Designing a minibinder against a putative bacterial endonuclease

The target is a putative endonuclease from bacteria, or possibly one domain of it. Its binding site combines a beta strand, which pairs with the fourth strand of a 64-residue minibinder, with nearby helices.

Target sequence: MEKYYVYLLVSLMDNSWYIGYTSNLDERIIQHNSGRTITTSKKMPWEILYYEVSFTKQDAIAREKYLKSGMGRRYLKNRLKNQLDF

Starting binder: MDLVYRGIPVRAEVRRNGDAWKVDVTYRDPDPGIESTTVVRRVDGQDTPEAAVAAAVERALSPL

Co-folded model of the target and the binder:
């Protein structure tokens, strides 16, 4: 059974968020911190704060869209409220 | 490490992060009913991994 990860990274540079999905979370985080991904290279380094496991690609895509929305952002802020400093 | 927090089964993976601890806290979030992991990147002031896990789980799951 394949696992898909929908993940949230925080920039240590400016505390901005990046949300994506992948089938290989460790490799994807290394890639974001390698400077080879245009959307994230200017705000390196990145750290993971949160991820979810989905068992279909379609579910991962749907979760990614939700978490990128205003309602999804509010959900993440609530769940992570004790993690958003330090 | 497996534990229960307020009736919720929790899996925690703890490791050293310099002179502190890093803890991945995994649980099934009832809304949306999926497995989620919150990464507590830094737990300070704890002498043992067990104490670090207890602190991290409280920080990660108290919003539930």
């Amino acid at each position: 059974m394949e696992k898909y990860y929908v993940y949230l990274l925080v920039s240590l540079m400016d505390n901005s968020w990046y949300i994506g999905y992948t089938s290989n979370l460790d490799e994807r985080i290394i890639q974001h911190n390698s400077g080879r991904t245009i959307t994230t290279s200017k705000k390196m380094p990145w750290e993971i704060l949160y991820y979810e496991v989905s068992f279909t690609k379609q579910d991962a895509i749907a979760r990614e869209k939700y978490l990128k929305s205003g309602m999804g952002r509010r959900y993440l802020k609530n769940r992570l409220k004790n993690q958003l400093d330090f | 490490m497996d534990l229960v927090y307020r009736g919720i089964p929790v899996r925690a993976e703890v490791r050293r992060n310099g002179d502190a601890w890093k803890v991945d806290v995994t649980y099934r979030d009832p809304d949306p009913g999926i497995e989620s992991t919150t990464v507590v990147r830094r737990v300070d002031g704890q002498d043992t991994p067990e104490a670090a896990v207890a602190a991290a789980v409280e920080r990660a799951l108290s919003p539930l």

All structures and outcomes here are a structural model's predictions, plausible but unconfirmed by measurement. Each round makes one mutation in the best binder so far, called the reference.

1. Binder Thr38, on the fourth strand, rests against target Leu80 and Gln83. Would T38I be expected to raise or lower binding relative to the starting design? Raise it, most likely, and by a large margin. Isoleucine keeps both contacts and adds target Tyr50, probably suiting this largely hydrophobic patch better than a hydroxyl does. Hydrogen bonds also appear from the binder's Asp31 backbone to target Tyr75 and from binder Arg59 to target Gln83. This variant becomes the reference.

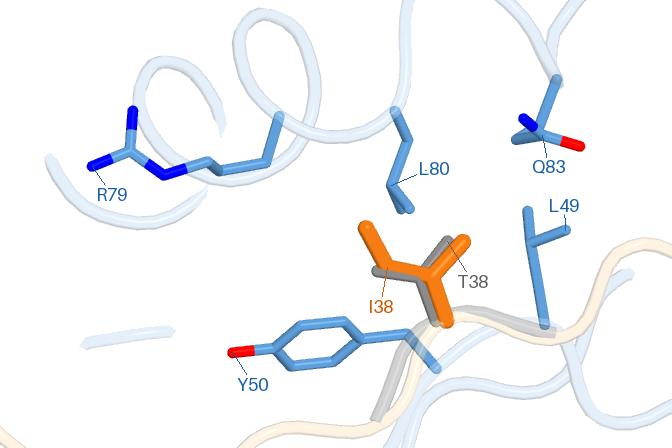
T38I, with the old side chain in gray, the new one in orange, and target residues including Tyr50, Leu80 and Gln83 in blue. Each close-up shows one of several predicted models, with close polar atoms joined by dashes; only those that persist from model to model count as bonds in the text.

2. Asp31, in a binder loop, hydrogen-bonds through its backbone to target Tyr75. Is binding lost with D31E? Yes, predicted binding declines. Glutamate only grazes target Tyr75 and Arg79, and the backbone bond disappears, although binder Pro32 now meets that tyrosine. Since the charge is the same, the extra length may be what unsettles the loop. The reference keeps Asp31.

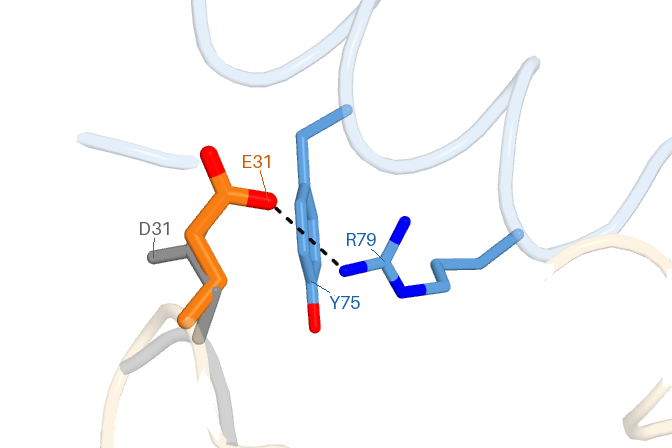
D31E beside target Tyr75 and Arg79.

3. Ser36, on the binder's fourth strand, lies against target Tyr50 and hydrogen-bonds to it. What would S36D do to target engagement? The prediction is much weaker engagement. The variant cannot be placed reliably on the target, so there are no contacts to interpret. One possibility is that a charge is costly so close to the aromatic ring. Serine stays.

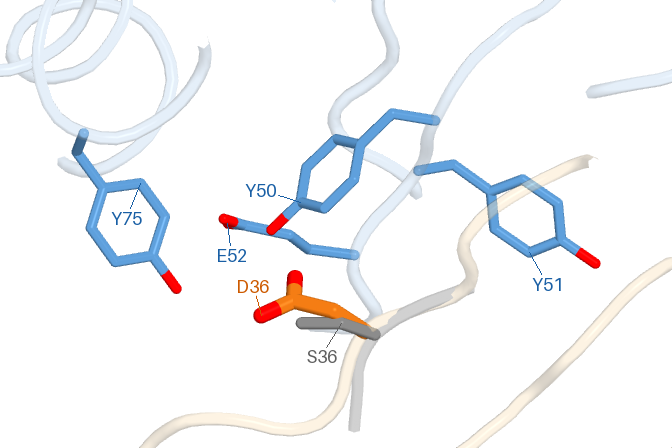
S36D, laid onto the reference's pose, with target Tyr50, Tyr51, Glu52 and Tyr75.

4. S36W replaces the same serine, the partner of target Tyr50, with a large aromatic residue. How would you characterise the outcome? Modelled binding is severely impaired. Tryptophan touches Tyr50 without the hydrogen bond, while binder Asp29 loses its bonds to target Tyr75 and Arg79, and binder Asp31 its bond to that Tyr75. Both substitutions suggest a need for a small, neutral side chain, and neither is kept.

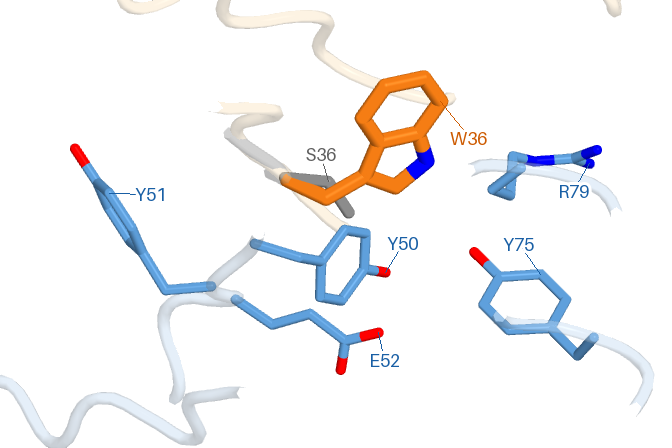
S36W among target residues including Tyr50, Tyr75 and Arg79.

5. Arg11, on the binder's second strand, has no lasting contact with the target. Would you agree that R11H makes a better binder? The prediction disagrees: the two are about equal. Histidine finds no steady partner either, and the reference stands. The bond from binder Arg59 to target Gln83 vanishes even here, which suggests that its loss alone explains little.

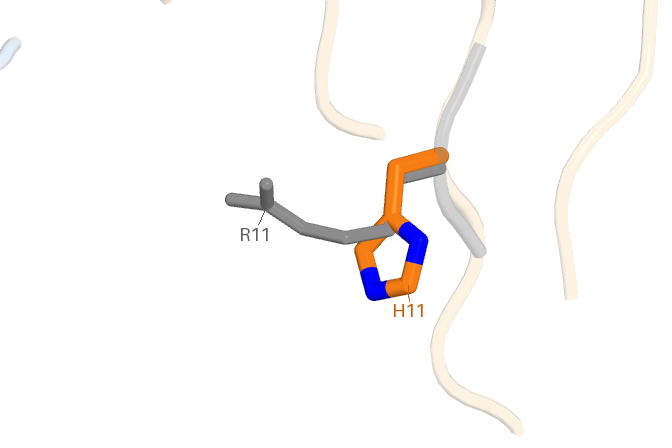
R11H, with no target residue near enough to draw.

6. Arg59, in the binder's helix, hydrogen-bonds to target Gln83, leans on target Phe86 and bonds through its backbone to target Asn82. Should R59W raise or lower binding? It is expected to lower it sharply. Tryptophan keeps the backbone bond and adds packing and a hydrogen bond with Asn82, but leaves the other two partners. Binder Ile38 also loses target Gln83, so the bulky ring may disturb neighbouring packing. The mutation is dropped.

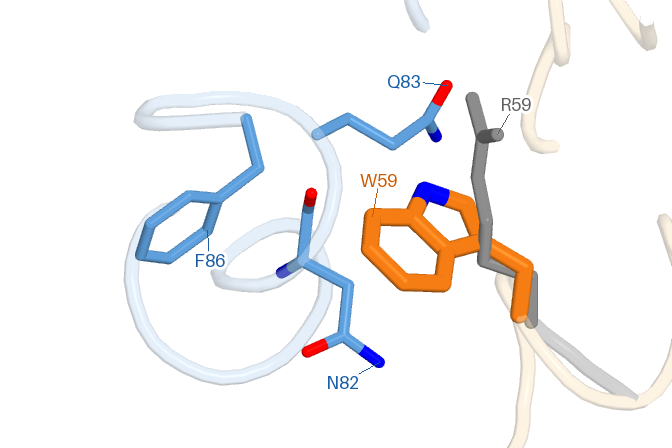
R59W with target Asn82, Gln83 and Phe86.

7. Glu35, on the binder's fourth strand, pairs backbone to backbone with target Val53. Does E35L cost any binding? No, binding is predicted to be about the same. Leucine preserves the hydrogen bond and adds packing on Val53, with no clear benefit. The negative charge therefore seems dispensable, though the reference retains glutamate.

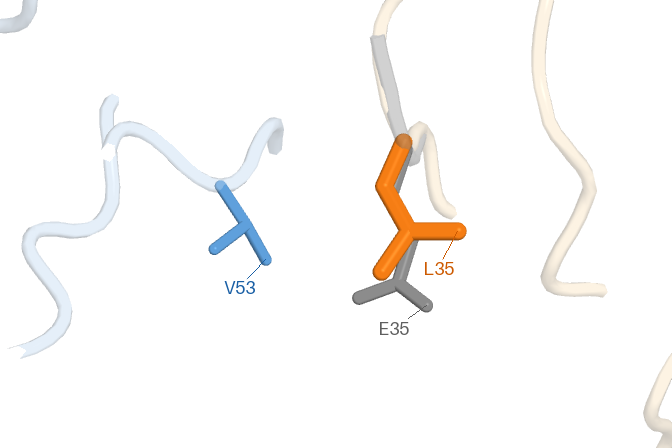
E35L next to target Val53.

8. Asp29, on the binder's third strand, hydrogen-bonds to target Tyr75 and sits against target Arg79 in a salt bridge. What consequence do you predict for D29N? Probably weaker engagement, according to the model. Asparagine hydrogen-bonds to both partners but cannot form the salt bridge. As the two side chains are similar in size, the missing charge is the likely cause. Aspartate stays.

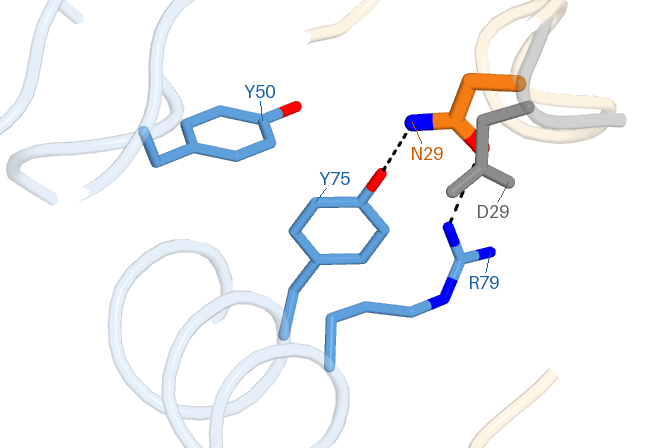
D29N with target Tyr50, Tyr75 and Arg79.

9. Ile34, on the binder's fourth strand, presses against target Glu52. How does binding fare with I34H? It is predicted to be greatly impaired. Histidine loses that contact and merely brushes target Val53, and a new contact between binder Pro32 and target Arg63 does not compensate. A flat, polar ring probably fits here less well than a branched aliphatic group. The reference is unchanged.

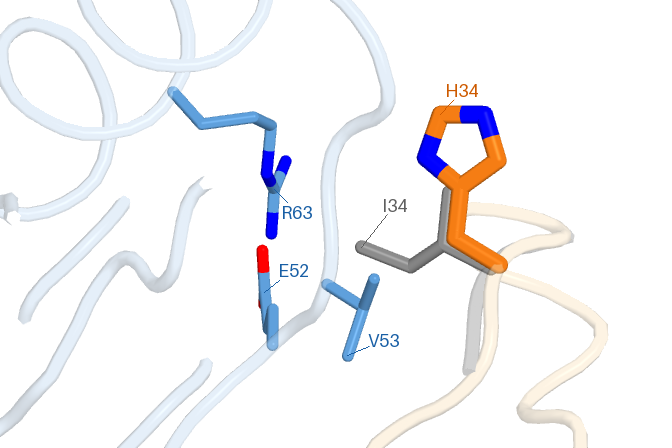
I34H near target Glu52, Val53 and Arg63.

10. Arg41, in a binder loop, lies along target Glu47 and forms a salt bridge with it. Is it fair to claim that R41H binds better than the reference? No, computed binding is about equal. Histidine still touches Glu47 and gains a hydrogen bond to the backbone of target Ile48, which may offset the lost salt bridge. Binder Ile38 also slips off target Tyr50 without an evident net cost. The mutation is not carried forward.

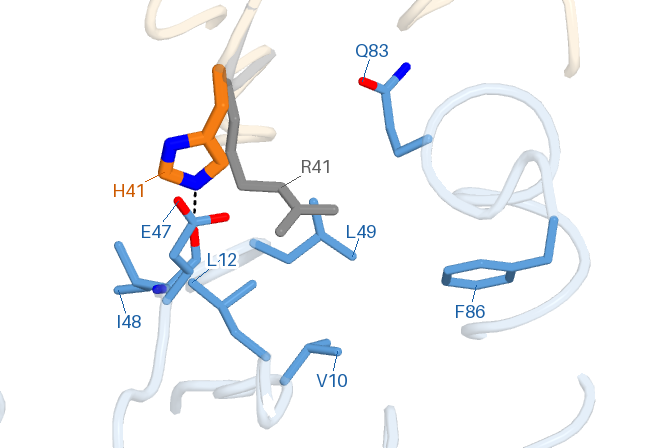
R41H with target residues including Glu47, Ile48 and Leu49.

11. E35D shortens binder Glu35, whose backbone bonds to target Val53, while keeping its charge. Would you expect binding to rise or fall? It is predicted to fall steeply. The backbone bond is gone, and aspartate only skims target Tyr51, Glu52 and Val53. Aspartate is a poor strand former, which could explain why this seemingly conservative change costs so much more than leucine does. It is discarded.

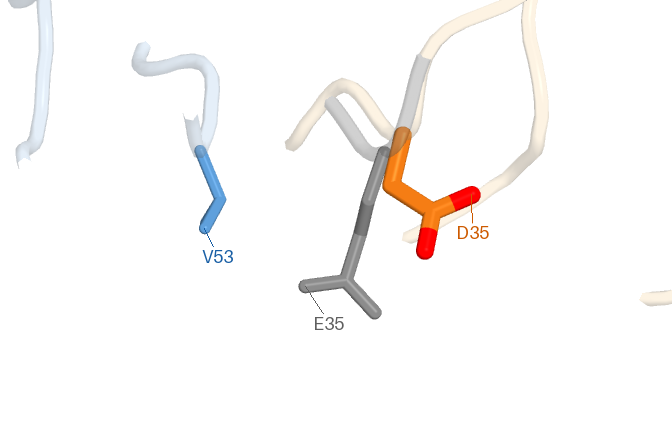
E35D beside target Val53.

12. Val40, on the binder's fourth strand, makes only glancing contact with target Gln83 in the reference. Is binding lost with V40T? Yes, modelled binding declines greatly. Threonine touches Gln83 just as lightly, while the backbone bond of binder Asp31 moves from target Tyr75 to target Arg79. The local contacts do not explain so large a loss. Valine stays.

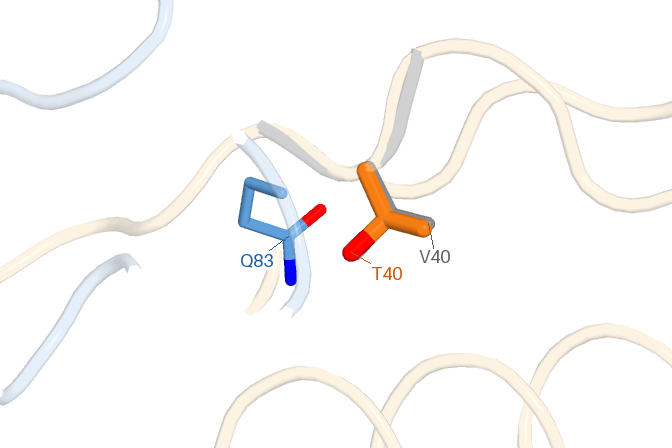
V40T near target Gln83.

13. V40S puts a smaller, unbranched residue in place of that valine at the fringe of target Gln83. What should happen to engagement? It is expected to be far weaker. Serine also scarcely reaches Gln83, and binder Asp31 again loses its bond to target Tyr75. Valine may support the binder's own structure in a way these polar residues cannot, although the contacts do not establish this. The reference stands.

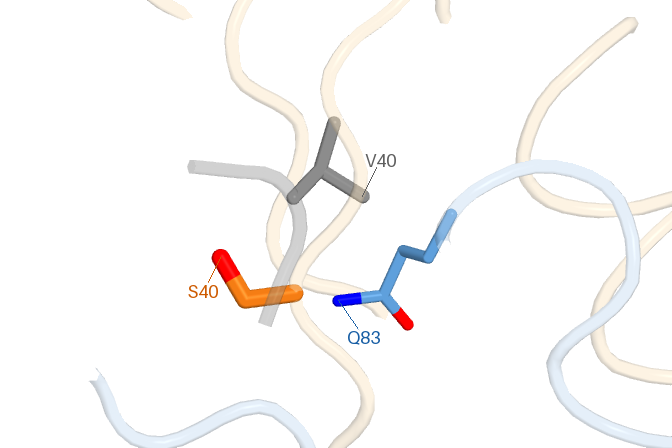
V40S near target Gln83.

14. Leu64, the binder's C-terminal residue, rests on target Arg79. How would you describe the effect of L64V? Predicted binding is heavily impaired. Valine leaves Arg79 and only grazes target Lys81 and Asn82. Among other shifts, binder Ser62 loses its hydrogen bond to that asparagine. Leucine's longer reach probably helps seat this end of the binder, and it is retained.

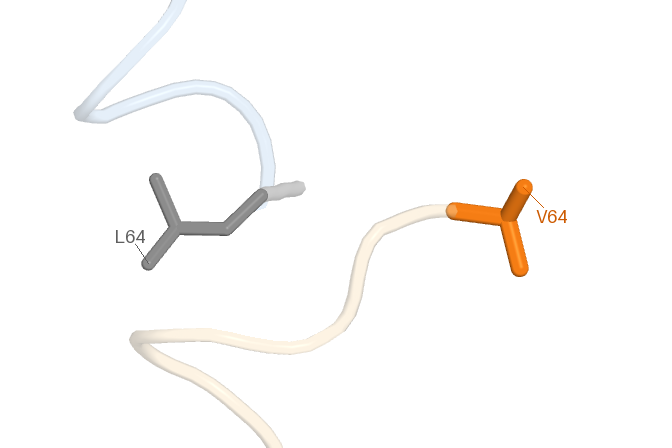
L64V, with the old binder laid onto the new pose and no target residue close enough to draw.

15. R59L removes the binder arginine that contacts target Asn82, Gln83 and Phe86. Would you agree that this variant outperforms the reference? The model disagrees, predicting far worse binding. Leucine keeps the backbone bond and nestles against target Asn82 and Gln83, but loses the hydrogen bond to the latter. As with tryptophan, the contact with target Phe86 goes and binder Ile38 parts from target Gln83, so these shared losses may matter most. Arginine stays.

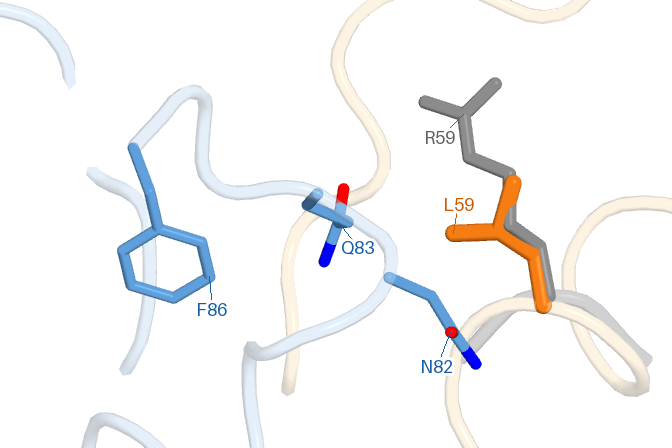
R59L with target Asn82, Gln83 and Phe86.

16. E35V places a beta-branched residue where binder Glu35 pairs with the backbone of target Val53. Is it likely to raise or lower binding? Lower it, by the model's prediction. The pairing survives, without the packing that leucine adds, and binder Asp31 switches its backbone bond from target Tyr75 to target Arg79. Valine favors strands, so strand preference cannot be the whole story; the greater length of glutamate and leucine may count too. The mutation is set aside.

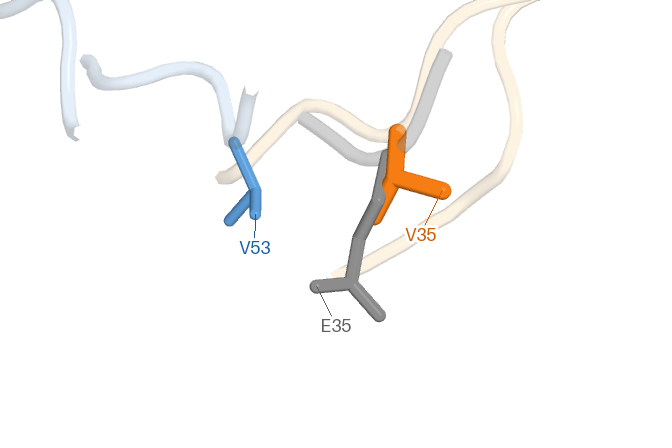
E35V next to target Val53.

17. D31V makes binder Asp31, whose backbone bonds to target Tyr75, hydrophobic. Does binding suffer? Yes, it is computed to decline. Valine loses that bond and hardly reaches target Arg79, while binder Pro32 settles against the tyrosine. Glutamate behaves similarly, suggesting that this loop prefers a side chain both short and polar. Aspartate is kept.

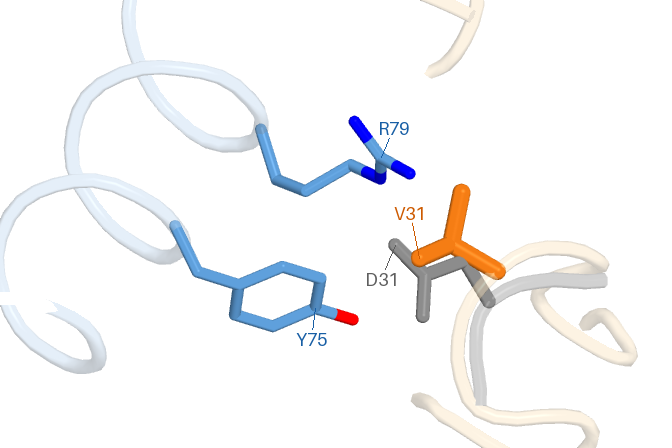
D31V with target Tyr75 and Arg79.

18. V40Y enlarges binder Val40, which only just reaches target Gln83. What do you predict for engagement? The model expects it to be much weaker. Tyrosine does pack against target Gln83 and Phe86, but binder Ile38 loses that glutamine and binder Glu35 loses its backbone bond to target Val53. The ring may gain its contacts by displacing the strand. The reference keeps valine.

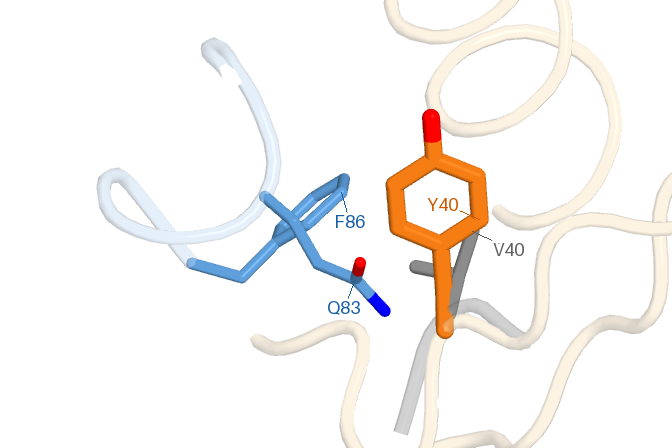
V40Y with target Gln83 and Phe86.

19. Pro32, in a binder loop, lightly brushes target Arg63 and Tyr75. How would you characterise binding after P32T? It is predicted to improve. Threonine packs against Tyr75, binder Ile34 reaches target Arg63, and binder Asp31 trades its backbone bond to the tyrosine for a salt bridge with target Arg79. Proline also meets target Tyr75 in several poorer variants, so the gain more likely comes from a less constrained loop that permits the salt bridge. This variant becomes the reference.

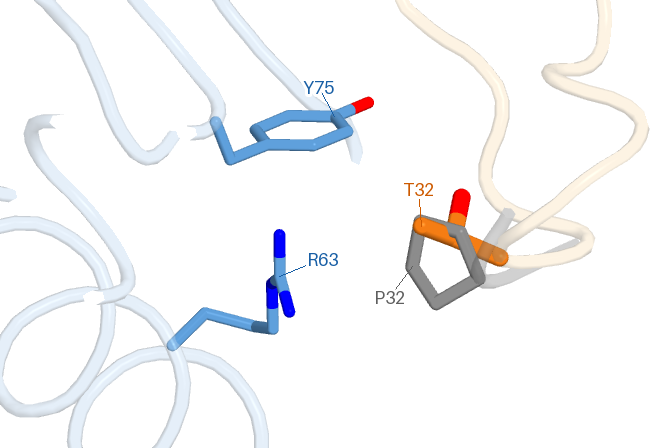
P32T with target Arg63 and Tyr75.

The best design overall carries T38I and P32T, and is predicted to bind far better than the start, with a confidently modelled interface.

Final binder: MDLVYRGIPVRAEVRRNGDAWKVDVTYRDPDTGIESTIVVRRVDGQDTPEAAVAAAVERALSPL

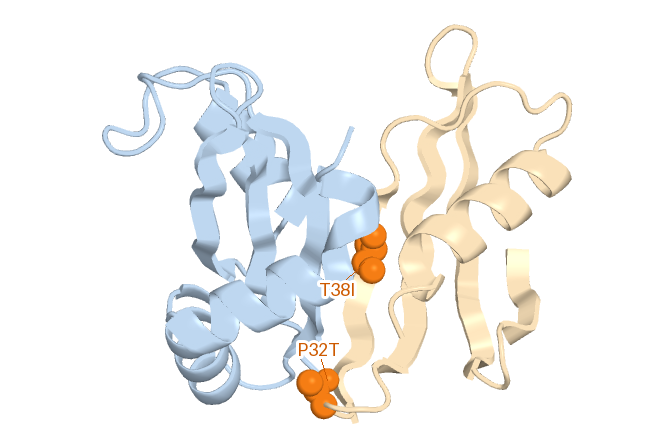
The final complex, with the target in pale blue, the binder in pale orange and the side chains changed by T38I and P32T as orange spheres.

The predictions favor a binder whose strand pairs with the target's, joining the backbones of binder residues 35, 37 and 39 to target Val53, Tyr51 and Leu49. Along that strand they favor hydrophobic isoleucine at 38, against target Tyr50, Leu80 and Gln83; small, neutral serine at 36, bonded to that tyrosine; and isoleucine at 34. Binder position 35 accepts glutamate or leucine, while position 40 does best with valine despite its slight contact.

Around target Tyr75 and Arg79, the favored binder has aspartates at 29 and 31, threonine at 32 and leucine at 64. Arginine is preferred at binder position 59, where it reaches target Phe86, whereas positions 11 and 41 tolerate histidine.

The changes to avoid in the binder, on these predictions, are negative charge or bulk at 36, histidine at 34, shorter side chains at 35 and 64, polar or bulky ones at 40, glutamate or valine at 31, and loss of charge at 29 or 59. A new contact is best judged together with what it displaces elsewhere in the interface.